# A nanobody on the strands of an E. coli carboxypeptidase regulatory-like domain

The surface covered by this nanobody was a stretch of β-strands and neighboring loops, where small polar and hydrophobic side chains lay beside exposed backbone. It belonged to a carboxypeptidase regulatory-like domain-containing protein from Escherichia coli. All structures were computed, as was every verdict on whether binding rose, fell or held steady; nothing was measured.

Target sequence: MSVVVSGTLKTPDGAVVSGAHITLTALTVSPDALSGTSASAVTTASGYYGMTMEPGEYAVSVSVKGKNSVYGRIRIEGTESSVTLNMLLRRSLVEVSIP

Starting nanobody: QVQLVESGGGLVQAGDSLTLSCAASGRTSSTIAMGWFRQHPGKEREFVASIMWGDGSPYYADSVKGRFTISRDDVKNMVYLQMNSLKPEDTAVYYCAAARAFYLGSSEANYKYWGQGTQVTVSS

This is the structural model for those sequences.
Amino acid sequence: MSVVVSGTLKTPDGAVVSGAHITLTALTVSPDALSGTSASAVTTASGYYGMTMEPGEYAVSVSVKGKNSVYGRIRIEGTESSVTLNMLLRRSLVEVSIP
Amino acid sequence: QVQLVESGGGLVQAGDSLTLSCAASGRTSSTIAMGWFRQHPGKEREFVASIMWGDGSPYYADSVKGRFTISRDDVKNMVYLQMNSLKPEDTAVYYCAAARAFYLGSSEANYKYWGQGTQVTVSS
Repeated sequence: MSVVVSGTLKTPDGAVVSGAHITLTALTVSPDALSGTSASAVTTASGYYGMTMEPGEYAVSVSVKGKNSVYGRIRIEGTESSVTLNMLLRRSLVEVSIP
Repeated sequence: QVQLVESGGGLVQAGDSLTLSCAASGRTSSTIAMGWFRQHPGKEREFVASIMWGDGSPYYADSVKGRFTISRDDVKNMVYLQMNSLKPEDTAVYYCAAARAFYLGSSEANYKYWGQGTQVTVSS
């Protein structure tokens, strides 16, 4: 049921973003809320990131050189075999657009 | 549930090299990163090195940069720590650890699985 979220973090013009701190903060409270409060990862020199997540809804933020940006919400179903953060963010926008 | 077993520790002289190994039996793709920590007598464990399993990217504590090299063998599920130019200050119990995310932190709280440790002693 856990899902590997991995990929390469890039700017809109395609440059890799190394040393970025990606934080997923759980939005759904569970009986053991401490285990689901947040998870973070750091991108490598090639911009690569990876984290294993439990199913749930998460707020996505990224911090680069102390500058924090909030990118939105994602839902992890638990059925995904492997997925990028961008795919999860785009999926969330598509679900809003196509009721 | 990955099980970690360190090996390769021992007694060496200052200036010598030593390679530690960590067998990561039961490792799956959910193990995103692995690393080495060490504990000096009477002190808390400190970060030594980590490696992102997916792309092999290493990260090192400042105290070991240029002397230590972390690597992994994906086929054998092994992690190695090559320790060169050893100093008496490197004397510690070395622990292998595994995490579900890659983190450039000294915090052992990000590592869920731990080995039992292997002693490295560097005499002058």

Numbering runs sequentially along each chain, with no antibody scheme, and substitutions always refer to the binder. In the starting model, the binder's CDR1 loop lay against target G50, M51 and T52. CDR2 covered target T44, S46, Y48 and Y49, while CDR3 reached target V42, T44, M51, T52 and E54. Each variant was built on the current lead, initially the starting nanobody, and compared with it.

## The strand from target G50 to T52 and its neighbors

I32L+S57E was predicted to diminish binding. Binder I32 had rested on target G50 and M51, and binder S57 on target T44. Leucine branches differently and glutamate adds length and charge, so either might have disturbed a close fit. The variant could not be placed reliably on the target, leaving its contacts unknown.

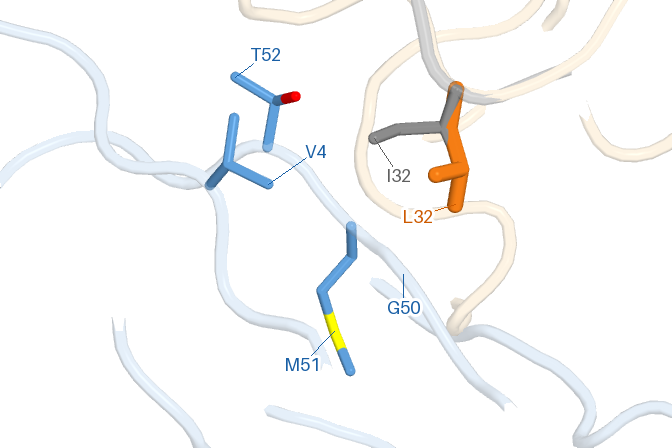
I32L near target G50, M51 and T52, overlaid on the earlier pose, with the old side chain gray, the new one orange and target residues blue, as in all close-ups. Dashes in these pictures mark polar contacts in a single prediction; only those that persist from model to model count as bonds in the text.

Predicted binding was also weaker with S30I+E108P. Binder S30 had lain against target T52 and hydrogen-bonded to it through the backbone, whereas binder E108 had no lasting contact. No trustworthy pose emerged. Isoleucine may have crowded the strand, or proline may have reshaped CDR3.

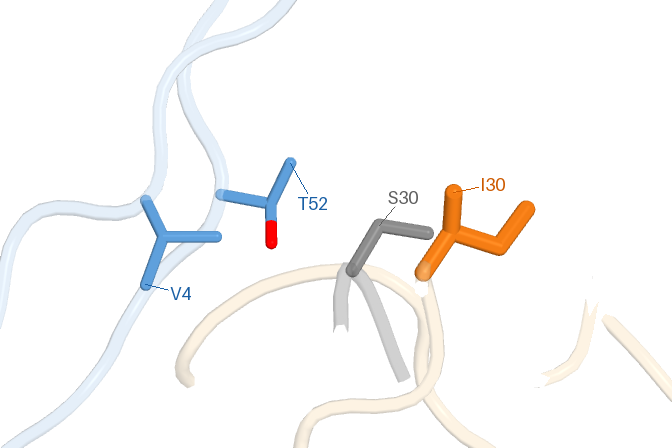
S30I beside target V4 and T52, superimposed on the earlier pose.

G54S+F102L was predicted to impair binding. Binder G54 had only grazed target Y48, but binder F102 had paired its backbone with target V42 and leaned on target V42 and T44. The new arrangement was uncertain. Leucine lacks the broad, flat ring, and serine allows fewer backbone shapes than glycine; either could have mattered.

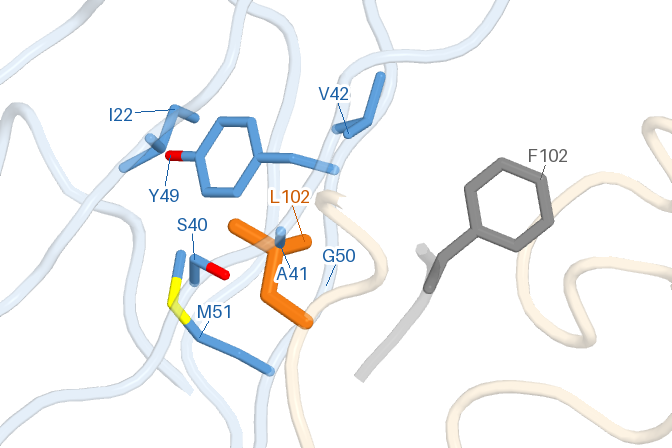
F102L among target A41, V42, G50 and M51, laid onto the earlier pose.

## CDR2 at target T44 and Y48, and the flanking loops

With M52N+W53L, predicted binding was weaker. Binder M52 had spread across target T44, Y48 and Y49, while binder W53 made no steady contact. A short, polar asparagine plausibly suited this partly aromatic patch poorly, although the model offered no dependable complex to check.

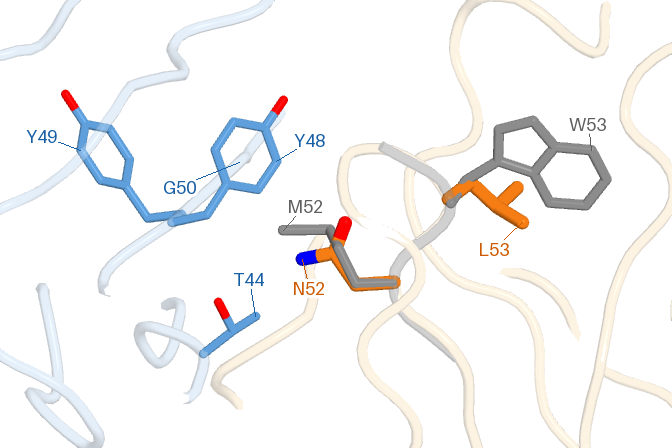
M52N+W53L near target T44, Y48 and Y49, overlaid on the earlier pose.

S29M+M52I was predicted to diminish binding too. Binder S29 had merely brushed target V4 and T52. Isoleucine kept binder position 52 hydrophobic, so that property alone did not guarantee a good result. With the docking unresolved, neither substitution could be singled out.

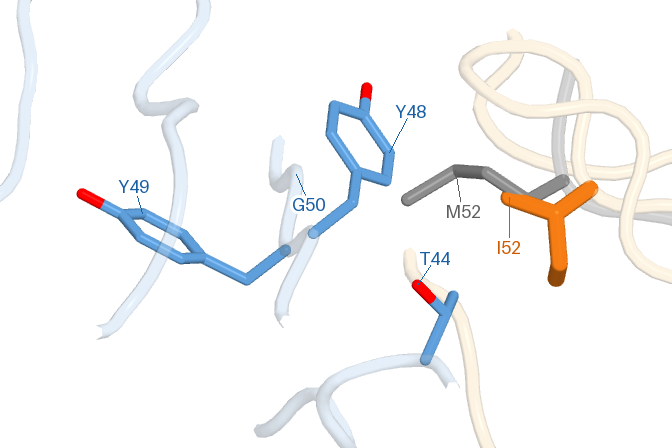
M52I beside target T44, Y48, Y49 and G50.

R100K+L104F was predicted to impair binding. Binder R100 had lain on target T52, paired backbones with it and formed a salt bridge with target E54; binder L104 had touched target V42. Lysine keeps the charge but loses arginine's forked hydrogen-bonding tip, and phenylalanine needs more room than leucine. No credible pose showed which mattered.

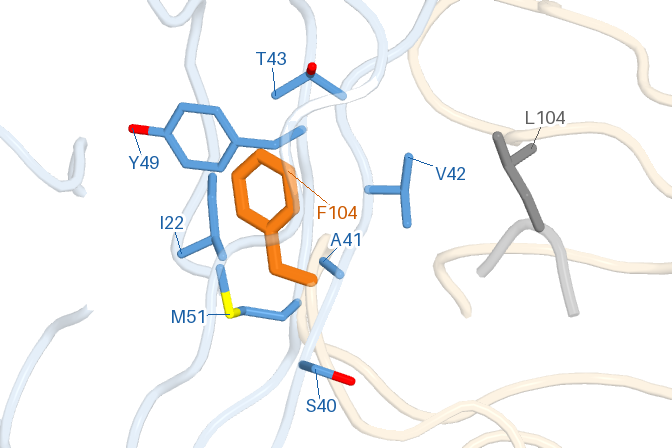
L104F near target S40, A41 and V42, placed on the earlier pose.

M52N+S57G gave weaker predicted binding. Both original side chains had touched target T44, so shortening one and removing the other may have left that threonine poorly covered. This remained an inference, since the variant's position was uncertain.

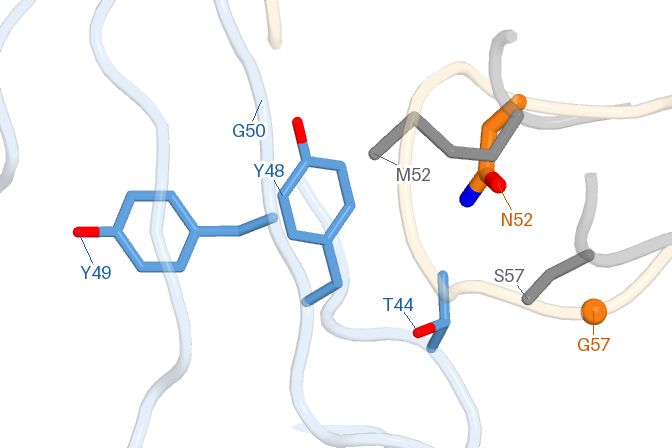
M52N+S57G near target T44, Y48 and Y49, superimposed on the earlier pose.

For S30I+G54N, too, predicted binding was weaker, and no reliable complex was obtained. The original residues had bordered target T52 and Y48, respectively. Isoleucine at binder position 30 had now fared poorly with different partners, suggesting, without proving, that a bulky branch fitted badly beside target T52.

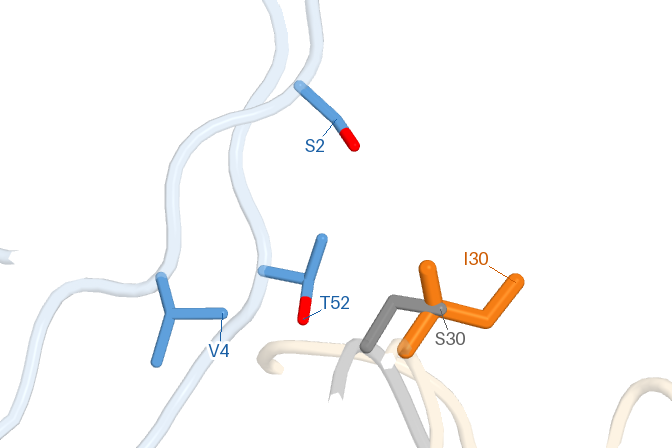
S30I with target S2, V4 and T52, laid onto the earlier pose.

Y59T+F102R was predicted to diminish binding. Binder Y59 had no persistent contact, while arginine replaced the ring lying on target V42 and T44. Burying a charge against uncharged residues is usually costly, a plausible explanation that the unsettled pose could not confirm.

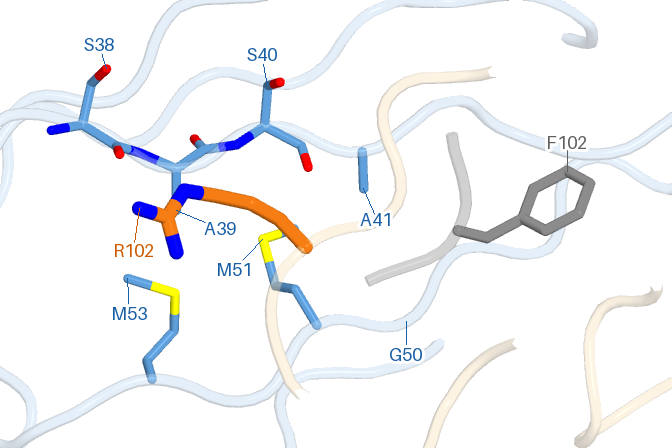
F102R near target S40, A41, G50 and M51, overlaid on the earlier pose.

I32V+D55E was predicted to impair binding. Valine shortened the side chain that had covered target G50 and M51. Glutamate lengthened binder D55, which had hydrogen-bonded to target T44 and S46 and rested on target T44 and Y48. Both changes preserved chemistry, so reach may have mattered, but the variant lacked a convincing pose. The starting nanobody remained the current lead.

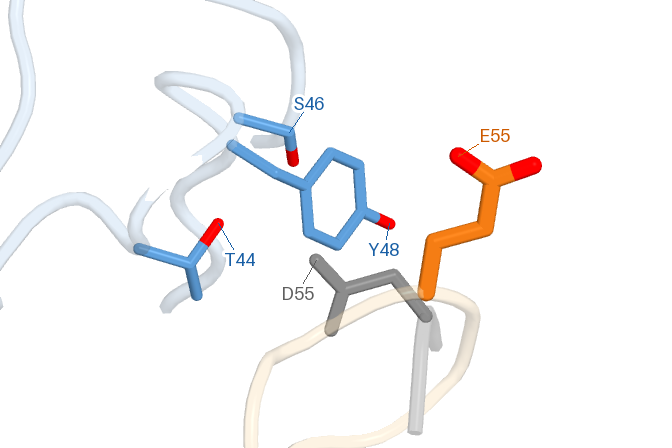
D55E beside target T44, S46 and Y48, placed on the earlier pose.

## Target S40 to T44 and the adjoining patch at Y48

Y103I+L104P was predicted to boost binding greatly. Binder Y103 had only skimmed target S40 and V42, whereas isoleucine settled against target S40. Proline kept the contact that leucine had made with target V42. Because proline restricts the backbone, it may have held CDR3 in a shape suited to the strand, though the gain belonged to the pair. This variant became the current lead.

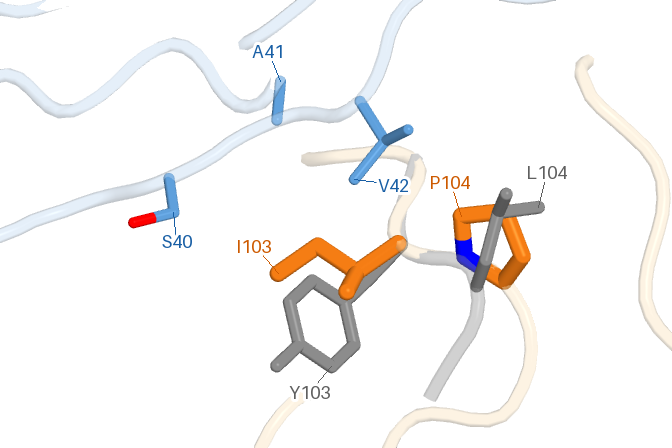
Y103I+L104P against target S40, A41 and V42.

M52V+W53L was predicted to improve binding. Binder V52 still rested on target T44 and Y48 but no longer reached target Y49, and binder L53, like the tryptophan, made no steady contact. The contacts therefore did not explain the gain; a compact valine may simply have fitted better. W53L had earlier accompanied M52N in a weaker prediction, but both its partner and the background had since changed. The pair was carried forward.

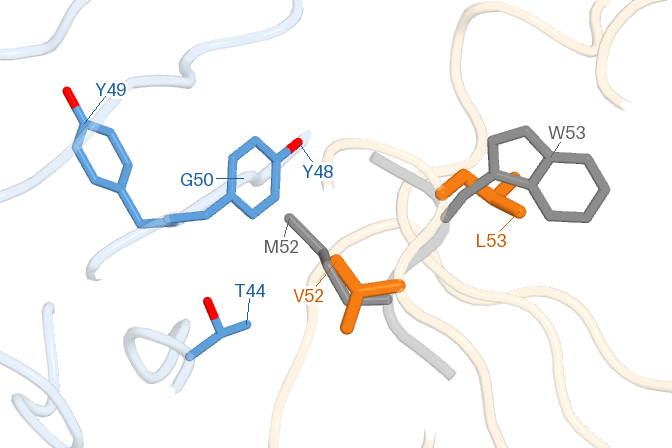
M52V+W53L near target T44, Y48, Y49 and G50.

Predicted binding was much weaker with F102Y+P104L. Tyrosine retained the backbone hydrogen bonds that binder F102 made in this lead, to target V42 and G50, and still lay on target T44. Leucine still touched target V42. The unchanged contacts offered no explanation. Losing proline's rigidity or accommodating the added hydroxyl could have been costly, and the current lead was kept.

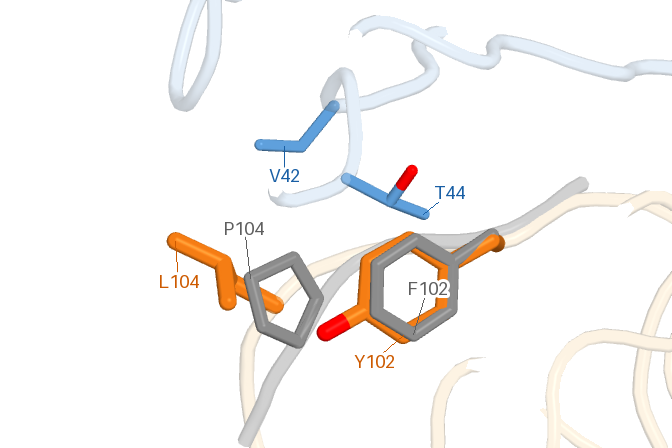
F102Y+P104L beside target V42 and T44.

## The target's N-terminus and the central contacts

S29W+S106G was predicted to boost binding. Where binder S29 had scarcely reached target V4, the large tryptophan ring lay against target S2 and V4. Binder R100 also gained a hydrogen bond to target S2. Binder position 106 had no steady contact before or after, making the wider coverage the likelier cause, although glycine might have eased the loop's shape. Both substitutions entered the current lead.

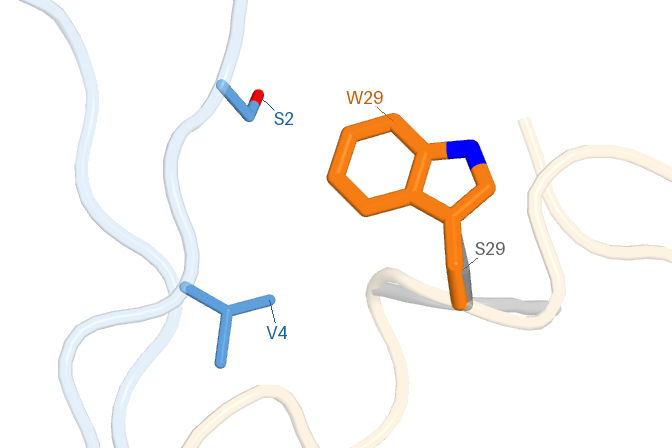
S29W against target S2 and V4.

Y59I+F102M was predicted to diminish binding sharply. Binder Y59 had lightly brushed target T44 and A45, while binder F102 had paired with the backbone of target V42 and covered target T44. No dependable pose remained. Flexible methionine may have been a poor stand-in for a rigid ring, though binder position 59 lost a ring as well.

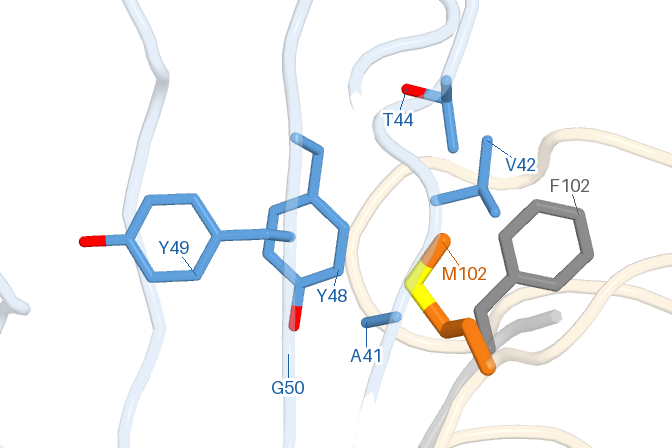
F102M among target V42, T44, Y48, Y49 and G50.

W29S+V52M, which restored two starting residues, was predicted to impair binding severely. Serine gave up the packing on target S2 and barely reached target V4, and binder R100 lost its hydrogen bond to target S2. Methionine regained target Y49, yet this did not rescue the variant. The result supported keeping binder W29 and V52 without separating their contributions.

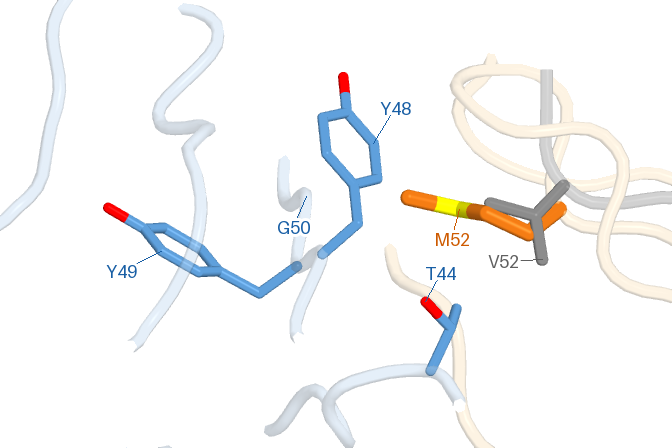
V52M beside target T44, Y48, Y49 and G50.

## The loop at target S46 and the region around T52 and E54

With S30V+D55P, predicted binding was far weaker, and the nanobody could not be positioned with confidence. Valine put a branched side chain where binder S30 had made its backbone hydrogen bond to target T52. Proline removed the carboxylate of binder D55, the residue bonded to target T44 and S46, and may also have distorted CDR2.

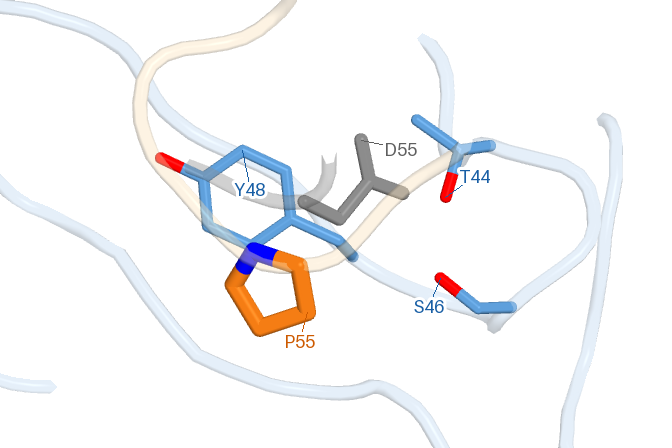
D55P near target T44, S46 and Y48.

S30G+D55E was predicted to diminish binding. Glycine kept the backbone hydrogen bond to target T52, and glutamate kept aspartate's contacts with target T44, S46 and Y48. Elsewhere, binder V52 lost touch with target T44, while binder F102 regained a backbone hydrogen bond to target G50. The longer acid may have nudged CDR2 away, or glycine may have loosened CDR1.

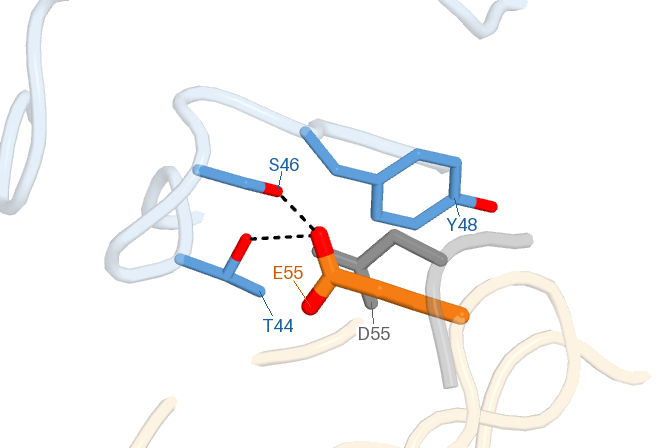
D55E against target T44, S46 and Y48.

R100W+I103Y gave weaker predicted binding. Tryptophan preserved the backbone pairing with target T52 and lay on target S2, T52 and E54, but the salt bridge to E54 and the hydrogen bond to S2 disappeared. Tyrosine spread over target H21, S40 and V42, where isoleucine had rested on S40 alone. The broader packing apparently did not make up for the lost polar interactions, although tyrosine itself may have contributed to the decline.

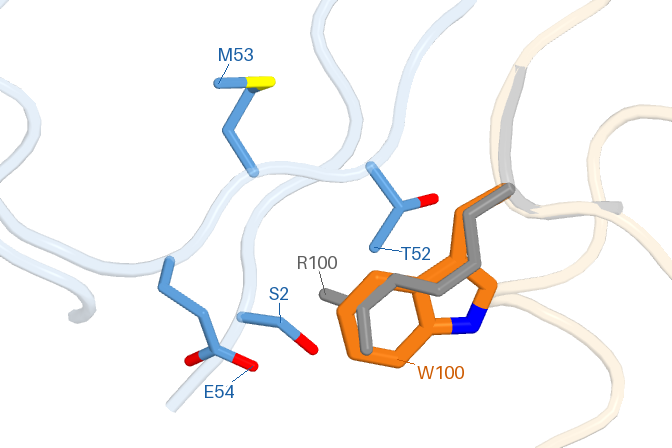
R100W beside target S2, T52, M53 and E54.

## The complete interface

The best design carried S29W+M52V+W53L+Y103I+L104P+S106G. Its predicted binding was much stronger than that of the starting nanobody, and its interface was modelled with moderate confidence.

Final nanobody: QVQLVESGGGLVQAGDSLTLSCAASGRTWSTIAMGWFRQHPGKEREFVASIVLGDGSPYYADSVKGRFTISRDDVKNMVYLQMNSLKPEDTAVYYCAAARAFIPGGSEANYKYWGQGTQVTVSS

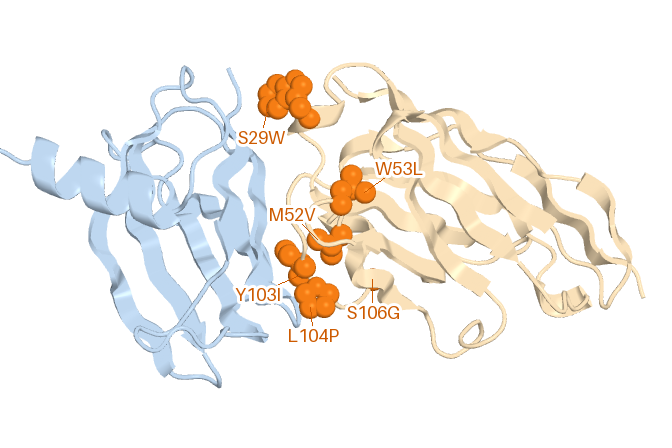
The whole final complex, with the target pale blue, the binder pale orange and side chains that differ from the start shown as orange spheres.

## What this target wants from a binder

The predictions favored a CDR3 that paired its backbone with target V42 and T52, through binder F102 and R100. Arginine also supplied a positive charge for target E54 and a hydrogen bond to target S2, while phenylalanine covered target T44 and binder A101 lay on target M51. Compact, nonpolar binder I103 and P104 suited target S40 and V42.

In CDR1, they favored a large ring at binder position 29 over target S2 and V4, a small serine at 30 beside target T52, and isoleucine at 32 on target G50 and M51. In CDR2, they favored valine at 52 against target T44 and Y48, a short aspartate at 55 for target T44 and S46, and serine at 57.

The predictions argued against branched side chains at binder position 30, asparagine at 52, glutamate or proline at 55, and replacing R100, F102 or P104. Because substitutions always came in pairs, these preferences were inferences about individual positions. Overall, the models favored compact side chains and preserved polar contacts along the strands, with added bulk near the target's N-terminus.